The target is a DUF4398 domain-containing protein from Ectothiorhodosinus mongolicus, possibly just one domain of it: MTAPVQEMSNARQTIQAARDAGAKTHAPEMLEQAEQLLQQASQELEEGDYISARNSALKAKQEAIQARQNALQKKQNE

The starting binder is a nanobody: QVQLAETGGGLVQPGGARTLSCAASESIRSIIPIGWYRQAPGKPRELVAEIFGGKFGNYGDSLKGRFTISRDNAANTVNLQMNNLAPEDTALYYCNADPFRSKSLGDYWGQGTQVTVSS

Co-folded model of the target and the binder:
């Protein structure tokens, strides 16, 4: 298995989208979880554990999607 | 706060080569990812290259084979080697770093360095 650089890039871009949507204010726990998961993926990448790195990156993306959606919903309800 | 300084821009002839360098105010060993974006006039900013960990580069779709990103931990720089430059590569090139530290304030951008490919 090759290193999951595309999955990590996708997760990072999704985290950036969540930040742009205001998740630091409106969904801070989900945003922090996404950031921690991508940091974990980076550590796994350095250790050569590409399967774990890919899984952590995919989870980071999922959490960032949820953080973004919650932030956008919270803005609409204000 | 991470500060980033780009160098290496300038005017280049078509087919030429150029290396951009991004110096960071903190150790880049813990900054993941770090990389390069570019923005041409009237166009959105786009990913050129980014590096995860020590050697894991990711490149924009139209750039593979011509550009190489590398990390130099001793010099504390991230370098972008650009070859066979064409006028469509004319843009302001930005360094970007995301430390993902606990309580991080997000990512950081340099001021940019202009690369102009003239005919």
């Amino acid at each position: 298995m090759t290193a999951p650089v595309q999955e990590m890039s996708n997760a990072r871009q999704t985290i950036q989208a969540a930040r742009d949507a205001g998740a630091k204010t409106h969904a801070p726990e989900m945003l922090e979880q996404a950031e921690q998961l991508l940091q974990q993926a980076s550590q796994e990448l350095e250790e050569g554990d590409y399967i774990s790195a890919r899984n952590s990156a995919l989870k980071a993306k999922q959490e960032a999607i949820q953080a973004r959606q919650n932030a956008l919903q919270k803005k609409q309800n204000e | 706060q991470v500060q980033l300084a780009e160098t290496g821009g300038g005017l280049v002839q078509p087919g030429g080569a150029r290396t951009l360098s991004c110096a960071a105010s903190e150790s880049i060993r813990s900054i993941i990812p770090i990389g390069w974006y570019r923005q041409a006039p009237g166009k959105p900013r786009e990913l050129v290259a980014e590096i995860f960990g020590g050697k894991f580069g990711n490149y924009g779709d139209s750039l593979k084979g011509r550009f190489t990103i590398s990390r130099d931990n001793a010099a504390n720089t991230v370098n972008l080697q650009m070859n066979n430059l064409a006028p469509e590569d004319t843009a302001l090139y930005y360094c970007n770093a995301d430390p993902f530290r606990s309580k991080s304030l997000g990512d950081y951008w340099g001021q940019g360095t202009q690369v102009t490919v003239s005919s």

The site is mostly helical. Target A3, V5, M8, L45 and Y50 offer a largely nonpolar surface to the binder's CDR2, while target R12, I15, R19, E35 and L38 present mixed chemistry to CDR3. Residues are numbered sequentially, without an antibody numbering scheme. All structures and binding effects here are computed, not measured, and may be mistaken. Each variant is built on and compared with the reference, the best design so far.

Q: Binder F56 rests against target A3, V5, L45 and Y50, and its neighbor G57 grazes V5. What happens with F56M and G57Y?

A: Predicted binding is much weaker, and no reliable pose emerges. Methionine may cover this patch less well than a flat ring, or tyrosine may crowd the space glycine left open.

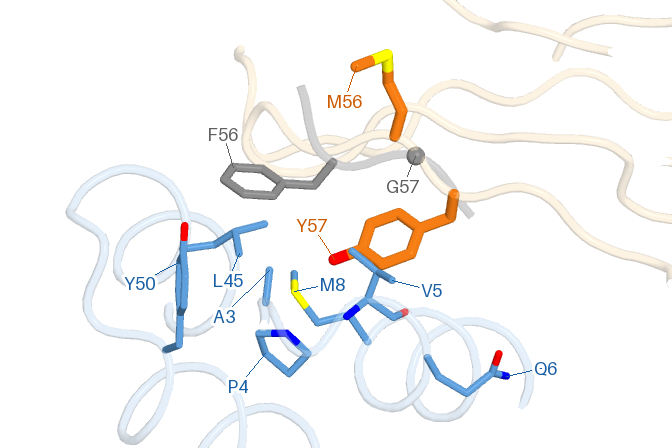
F56M and G57Y are overlaid on the reference pose near target V5, L45 and Y50, with old side chains gray, new ones orange and target residues blue. In every panel, a dashed line is a polar contact in that particular model; the discussion ignores those that don't recur across predictions.

Q: Binder D98 forms salt bridges with target R12 and R19, while D107 pairs with R12 and hydrogen-bonds to Q16. How do D98N and D107E fare?

A: The calculation strongly disfavors them and cannot place the binder with confidence. Removing one charge while lengthening the other acid may upset the arrangement around target R12.

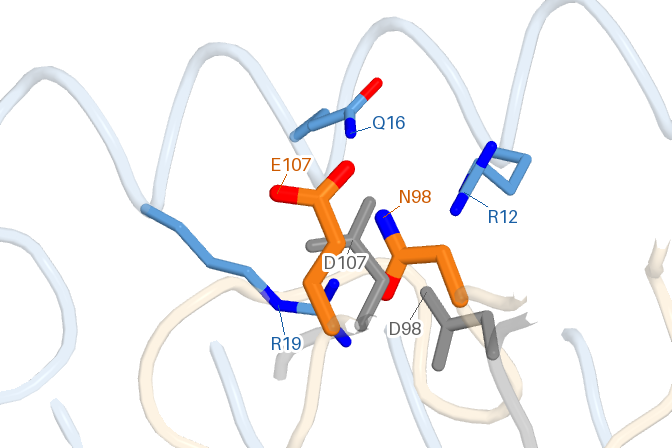
D98N and D107E are overlaid on the reference pose beside target R12, Q16 and R19.

Q: Binder E50 hydrogen-bonds to target S9. What if E50N is combined with D98S, at the acid bridging target R12 and R19?

A: Predicted binding is far weaker, with the docking left uncertain. The shorter asparagine may fail to reach target S9, but two acids vanish at once, so neither mutation can be blamed alone.

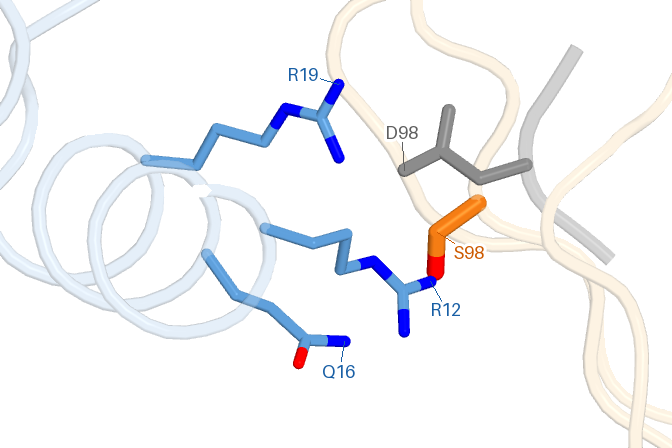
D98S is overlaid on the reference pose near target R12, Q16 and R19.

Q: Neither binder I31, in CDR1, nor P99, in CDR3, touches the target consistently. What do I31F and P99K do?

A: Predicted binding is stronger, and both mutations enter the reference. Neither new residue makes a steady contact, and binder Y37 loses its hydrogen bond to target R12, so the contacts do not explain the gain. A change in loop shape is one possibility.

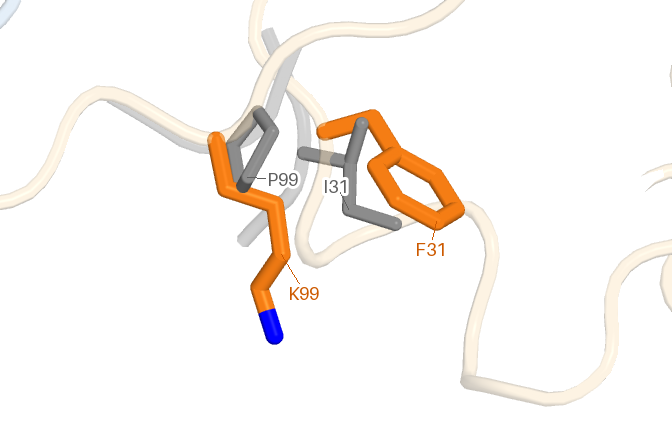
I31F and P99K are shown, with no target residue near enough to draw.

Q: Binder N58 touches target V5 and hydrogen-bonds to S9, while S104 bonds to target E35 and, through its backbone, K24. What follows from N58T and S104N?

A: This variant is disfavored by the calculation. Binder T58 lies against target V5 and S9 without the hydrogen bond, and N104 only brushes K24. Giving up several polar contacts together plausibly accounts for the decline.

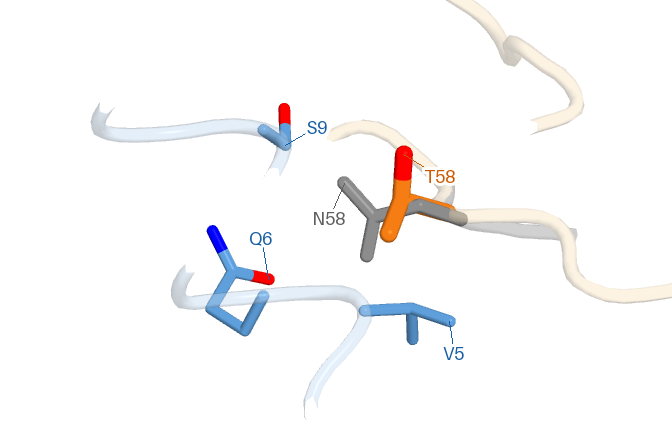
N58T is shown with target V5, Q6 and S9.

Q: Binder F52 lies against target M8, S9 and R12, and F100 against R12, I15, E35 and L38. What is the effect of F52D and F100Y?

A: Predicted binding is much weaker, and the model finds no convincing complex. Aspartate removes a broad nonpolar face and puts a charge beside target M8, which is probably costly. The tyrosine's added hydroxyl may also be hard to accommodate.

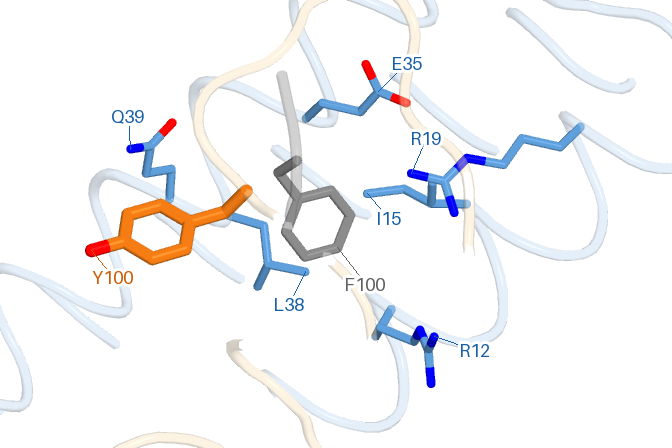
F100Y is overlaid on the reference pose among target R12, I15, E35 and L38.

Q: Binder E50 bonds to target S9, and K103 has only a glancing contact with target K24. What about E50R with K103H?

A: The pair is heavily disfavored by the calculation, leaving no dependable pose. Arginine would bring a long, positive side chain near target R12, a likely source of repulsion, although the histidine's share is unknown.

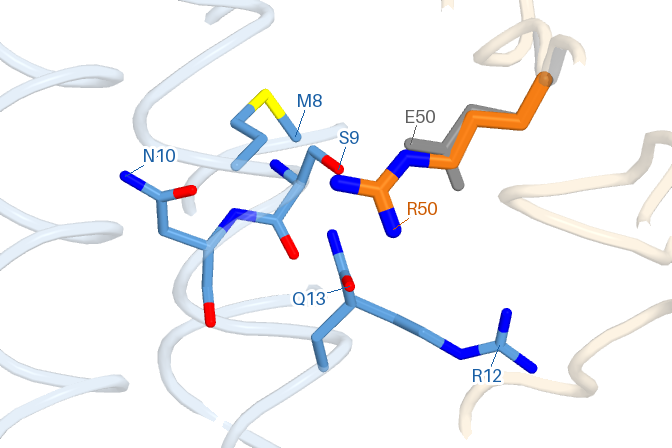
E50R is overlaid on the reference pose near target S9, R12 and Q13.

Q: Binder P33 sits against target R12, and F56 covers the patch around target V5 and L45. How does P33S do alongside F56M?

A: Predicted binding is far weaker, and the binder's placement is unresolved. Both variants containing F56M have fared poorly, which suggests the ring matters. Losing proline's rigidity could also loosen CDR1.

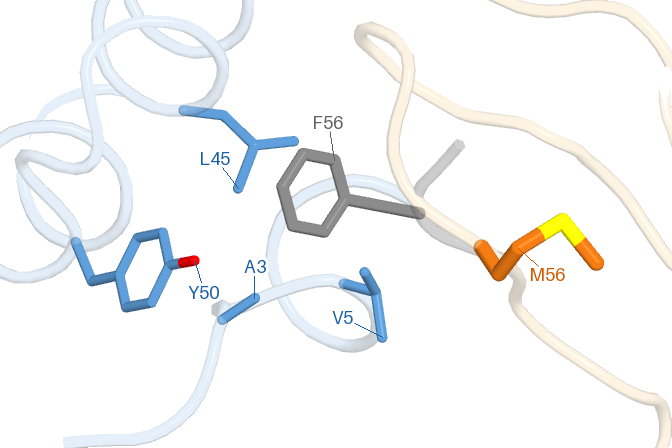
F56M is overlaid on the reference pose against target A3, V5, L45 and Y50.

Q: Binder G53 just skims target S42, L45 and E46, while D98 holds its salt bridges to target R12 and R19. What comes of G53L with D98S?

A: Predicted binding is much stronger, and both mutations are carried forward. Binder L53 packs against target L45 and E46, and S98 touches and hydrogen-bonds to R12. Binder Y37 switches its bond from target Q16 to R12, N58 switches from S9 to Q6, and F52 reaches V5, while F100 leaves I15.

Leucine probably fills space that glycine left empty, though the two contributions cannot be separated. An acid at binder position 98 is evidently not required, which casts suspicion on E50N in the earlier D98S variant.

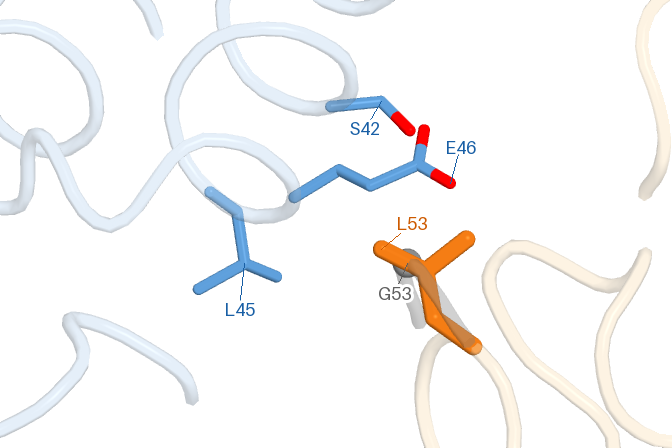
G53L is shown beside target S42, L45 and E46.

Q: Binder G106 has no lasting target contact, and D107 pairs with target R12 and touches Q16. What do G106Y and D107E bring?

A: The calculation favors this variant, which becomes the reference. Binder E107 keeps both contacts, and Y106 makes no steady ones. Elsewhere, binder I32 gains target L38 and L105 gains I15, while N58 lets go of Q6. The benefit may come indirectly, from loops settling against nonpolar residues. D107E was also in a poor variant with D98N, so its surroundings seem to matter.

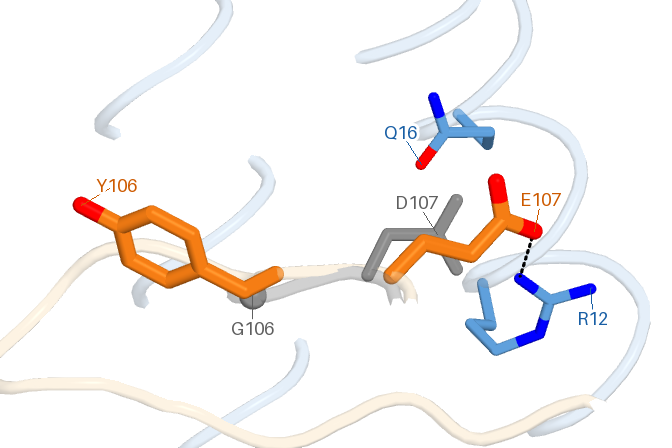
D107E and G106Y are shown with target R12 and Q16.

Q: Binder F56 still covers target A3, V5, L45 and Y50, and K103 lightly brushes E35, Q36 and Q39. What happens with F56I and K103G?

A: Predicted binding is much weaker, with no trustworthy docking. Isoleucine, like methionine, is nonpolar but lacks a ring, so shape may count as much as greasiness here. Glycine could also make CDR3 too flexible.

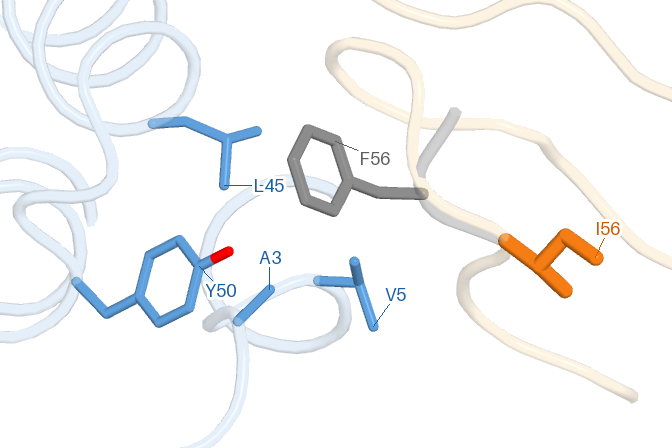
F56I is overlaid on the reference pose near target A3, V5, L45 and Y50.

Q: Binder P33 contacts target R12, and F100 now lies on E35, L38 and Q39. Where do P33N and F100L lead?

A: They are strongly disfavored by the calculation, and the pose shifts. Binder N33 hydrogen-bonds to target R12, and L100 keeps L38 and Q39 but loses E35. Salt bridges appear from binder R45 to target D20 and from binder E50 to target R12. However, binder I32 leaves target L38 and S42, and L53 leaves L45. The new polar contacts apparently cannot repay the lost packing.

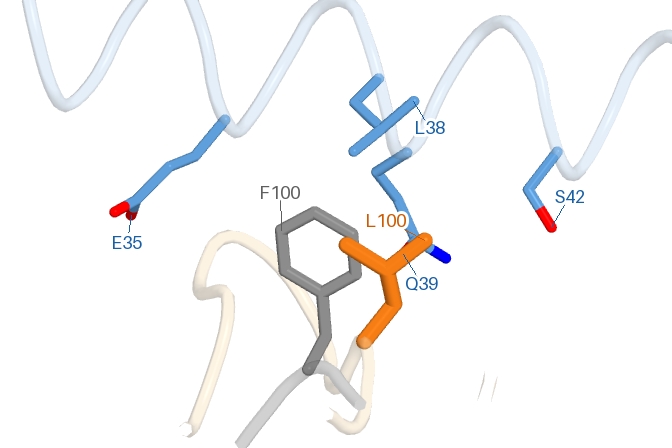
F100L is shown with target E35, L38, Q39 and S42.

Q: Binder N96 sits at the edge of contact with target R12, and S98 hydrogen-bonds to it. How do N96R and S98H fare?

A: Predicted binding is far weaker. Binder R96 puts a positive charge close to target R12, and H98 touches that arginine without the hydrogen bond. Binder I32 also loses target L38, and L105 loses I15 and its backbone bond to R19. Repulsion and crowding are the likely causes.

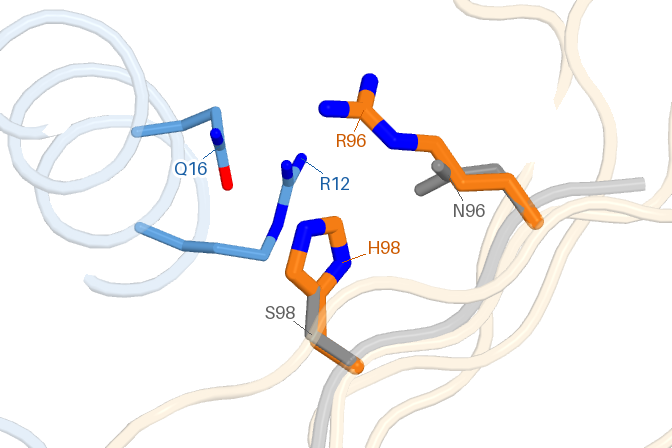
N96R and S98H are shown near target R12 and Q16.

Q: Binder L105 packs against target I15 and E35, with backbone bonds to R19 and E35, while E107 pairs with R12 and touches Q16. What results from L105Y and E107Y?

A: Predicted binding is about the same, so the reference stays. Binder Y105 hydrogen-bonds to target R12 and touches E35 and L38. Binder Y107 spreads over target R12, I15, R19 and E35, bonding to E35. Other contacts appear, including a salt bridge from binder R45 to target D20. But the salt bridge at 107 is gone, and binder I32, Y37 and F56 lose target L38, R12 and Y50 respectively. Gains and losses seem to cancel.

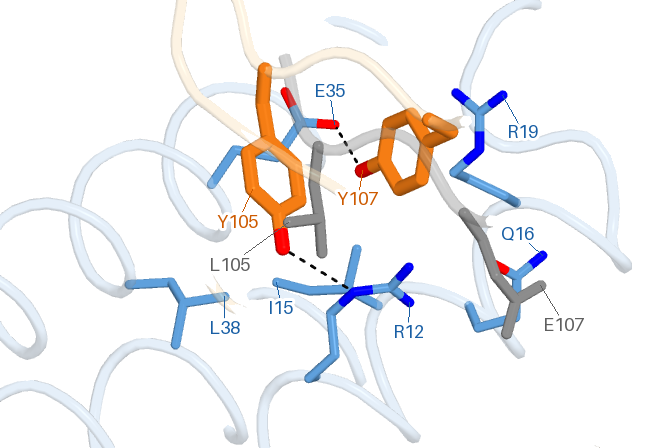
L105Y and E107Y are shown among target R12, I15, R19, E35 and L38.

Q: Binder E50 retains its bond to target S9, and S104 grazes R19, K24 and E35. What is the effect of E50T and S104H?

A: The calculation strongly disfavors the variant and settles on no reliable pose. Asparagine, arginine and threonine at binder position 50 have all accompanied large declines, suggesting that glutamate's reach and charge suit it. Histidine may also be too bulky at 104.

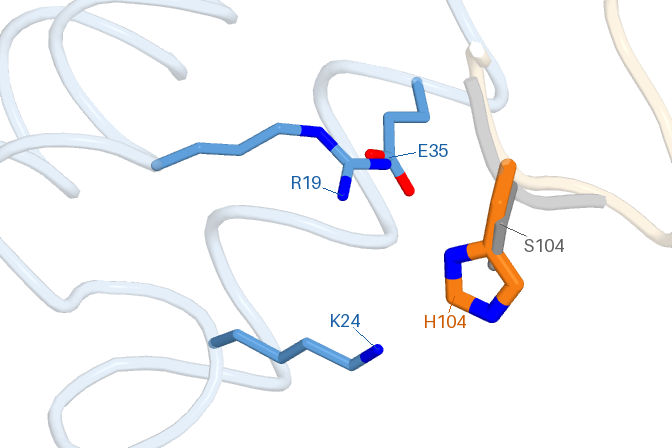
S104H is shown near target R19, K24 and E35.

Q: Binder F100 rests on target E35, L38 and Q39, and the backbone of S102 bonds to Q39. What about F100S with S102H?

A: Predicted binding is much weaker, and the complex is poorly defined. Serine would leave the surface around target L38 largely uncovered. Variants with tyrosine or leucine at 100 also did badly, hinting at a specific fit for phenylalanine, though each carried a second mutation.

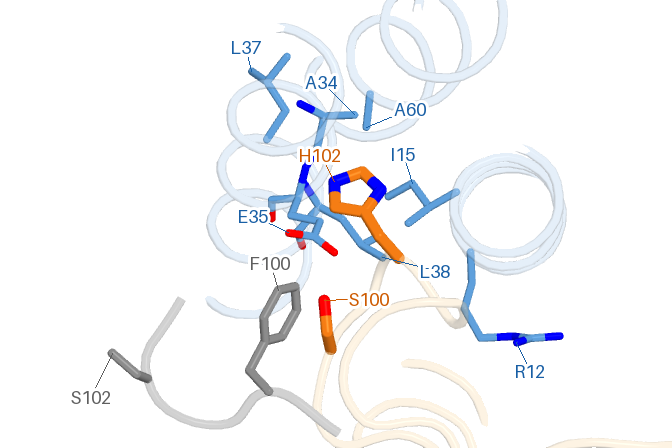
F100S and S102H are overlaid on the reference pose near target I15, E35 and L38.

Q: Binder L53 packs against target L45 and E46, and N58 touches V5. What do L53Y and N58Q do?

A: This pair is sharply disfavored by the calculation, with no credible placement of the binder. Tyrosine may overfill the space that leucine occupies, and the longer glutamine could add to the misfit.

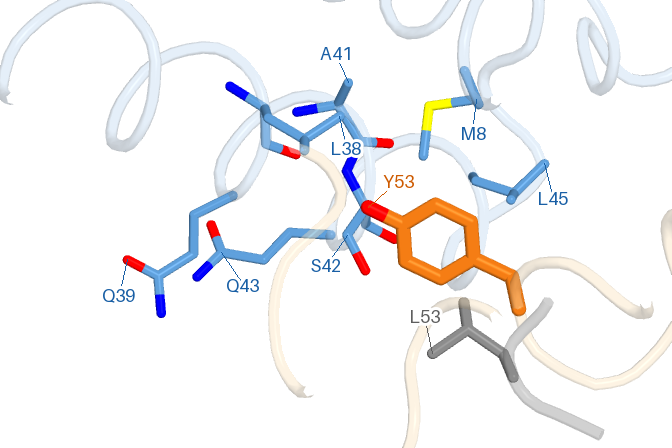
L53Y is overlaid on the reference pose near target M8, S42 and L45.

The best design overall carries I31F, G53L, D98S, P99K, G106Y and D107E. Its modelled interface is confident, and its predicted binding is much stronger than that of the starting nanobody.

Its sequence is: QVQLAETGGGLVQPGGARTLSCAASESIRSFIPIGWYRQAPGKPRELVAEIFLGKFGNYGDSLKGRFTISRDNAANTVNLQMNNLAPEDTALYYCNASKFRSKSLYEYWGQGTQVTVSS

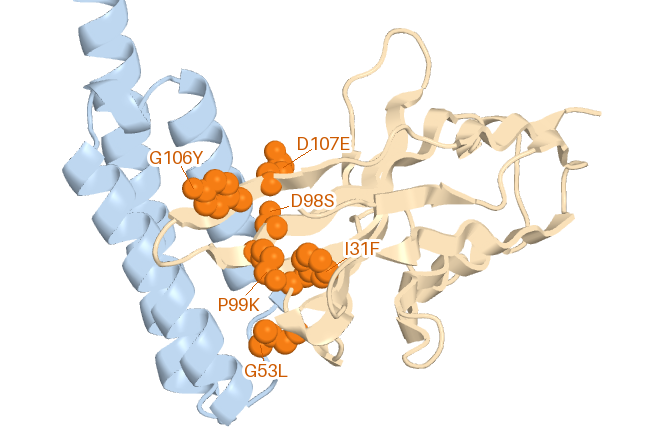
The final complex shows the target in pale blue, the binder in pale orange and the side chains changed from the start as orange spheres.

Because the mutations came in pairs, the lessons for single positions are inferences. The predictions favor well-fitted nonpolar packing in two areas. In CDR2, binder F56 covers target A3, V5, L45 and Y50, F52 meets M8 and S9, and the medium-sized L53 meets L45 and E46. In the other loops, binder I32 and F100 share target L38, and L105 covers I15.

Around target R12, the predictions favor acidic or neutral partners: binder E107 for a salt bridge, the small S98 and framework Y37 for hydrogen bonds, and P33 for packing. Nearby, binder E50 bonds to target S9. Tyrosines at 105 and 107 together are an equally rated alternative, and positions without steady contacts, such as 31, 99 and 106, are worth varying.

The calculations argue against positive charge near target R12, replacing binder P33, E50 or the three contacting phenylalanines, and putting rings at 53 or 98. They also suggest that a new salt bridge is a poor trade when it costs established packing.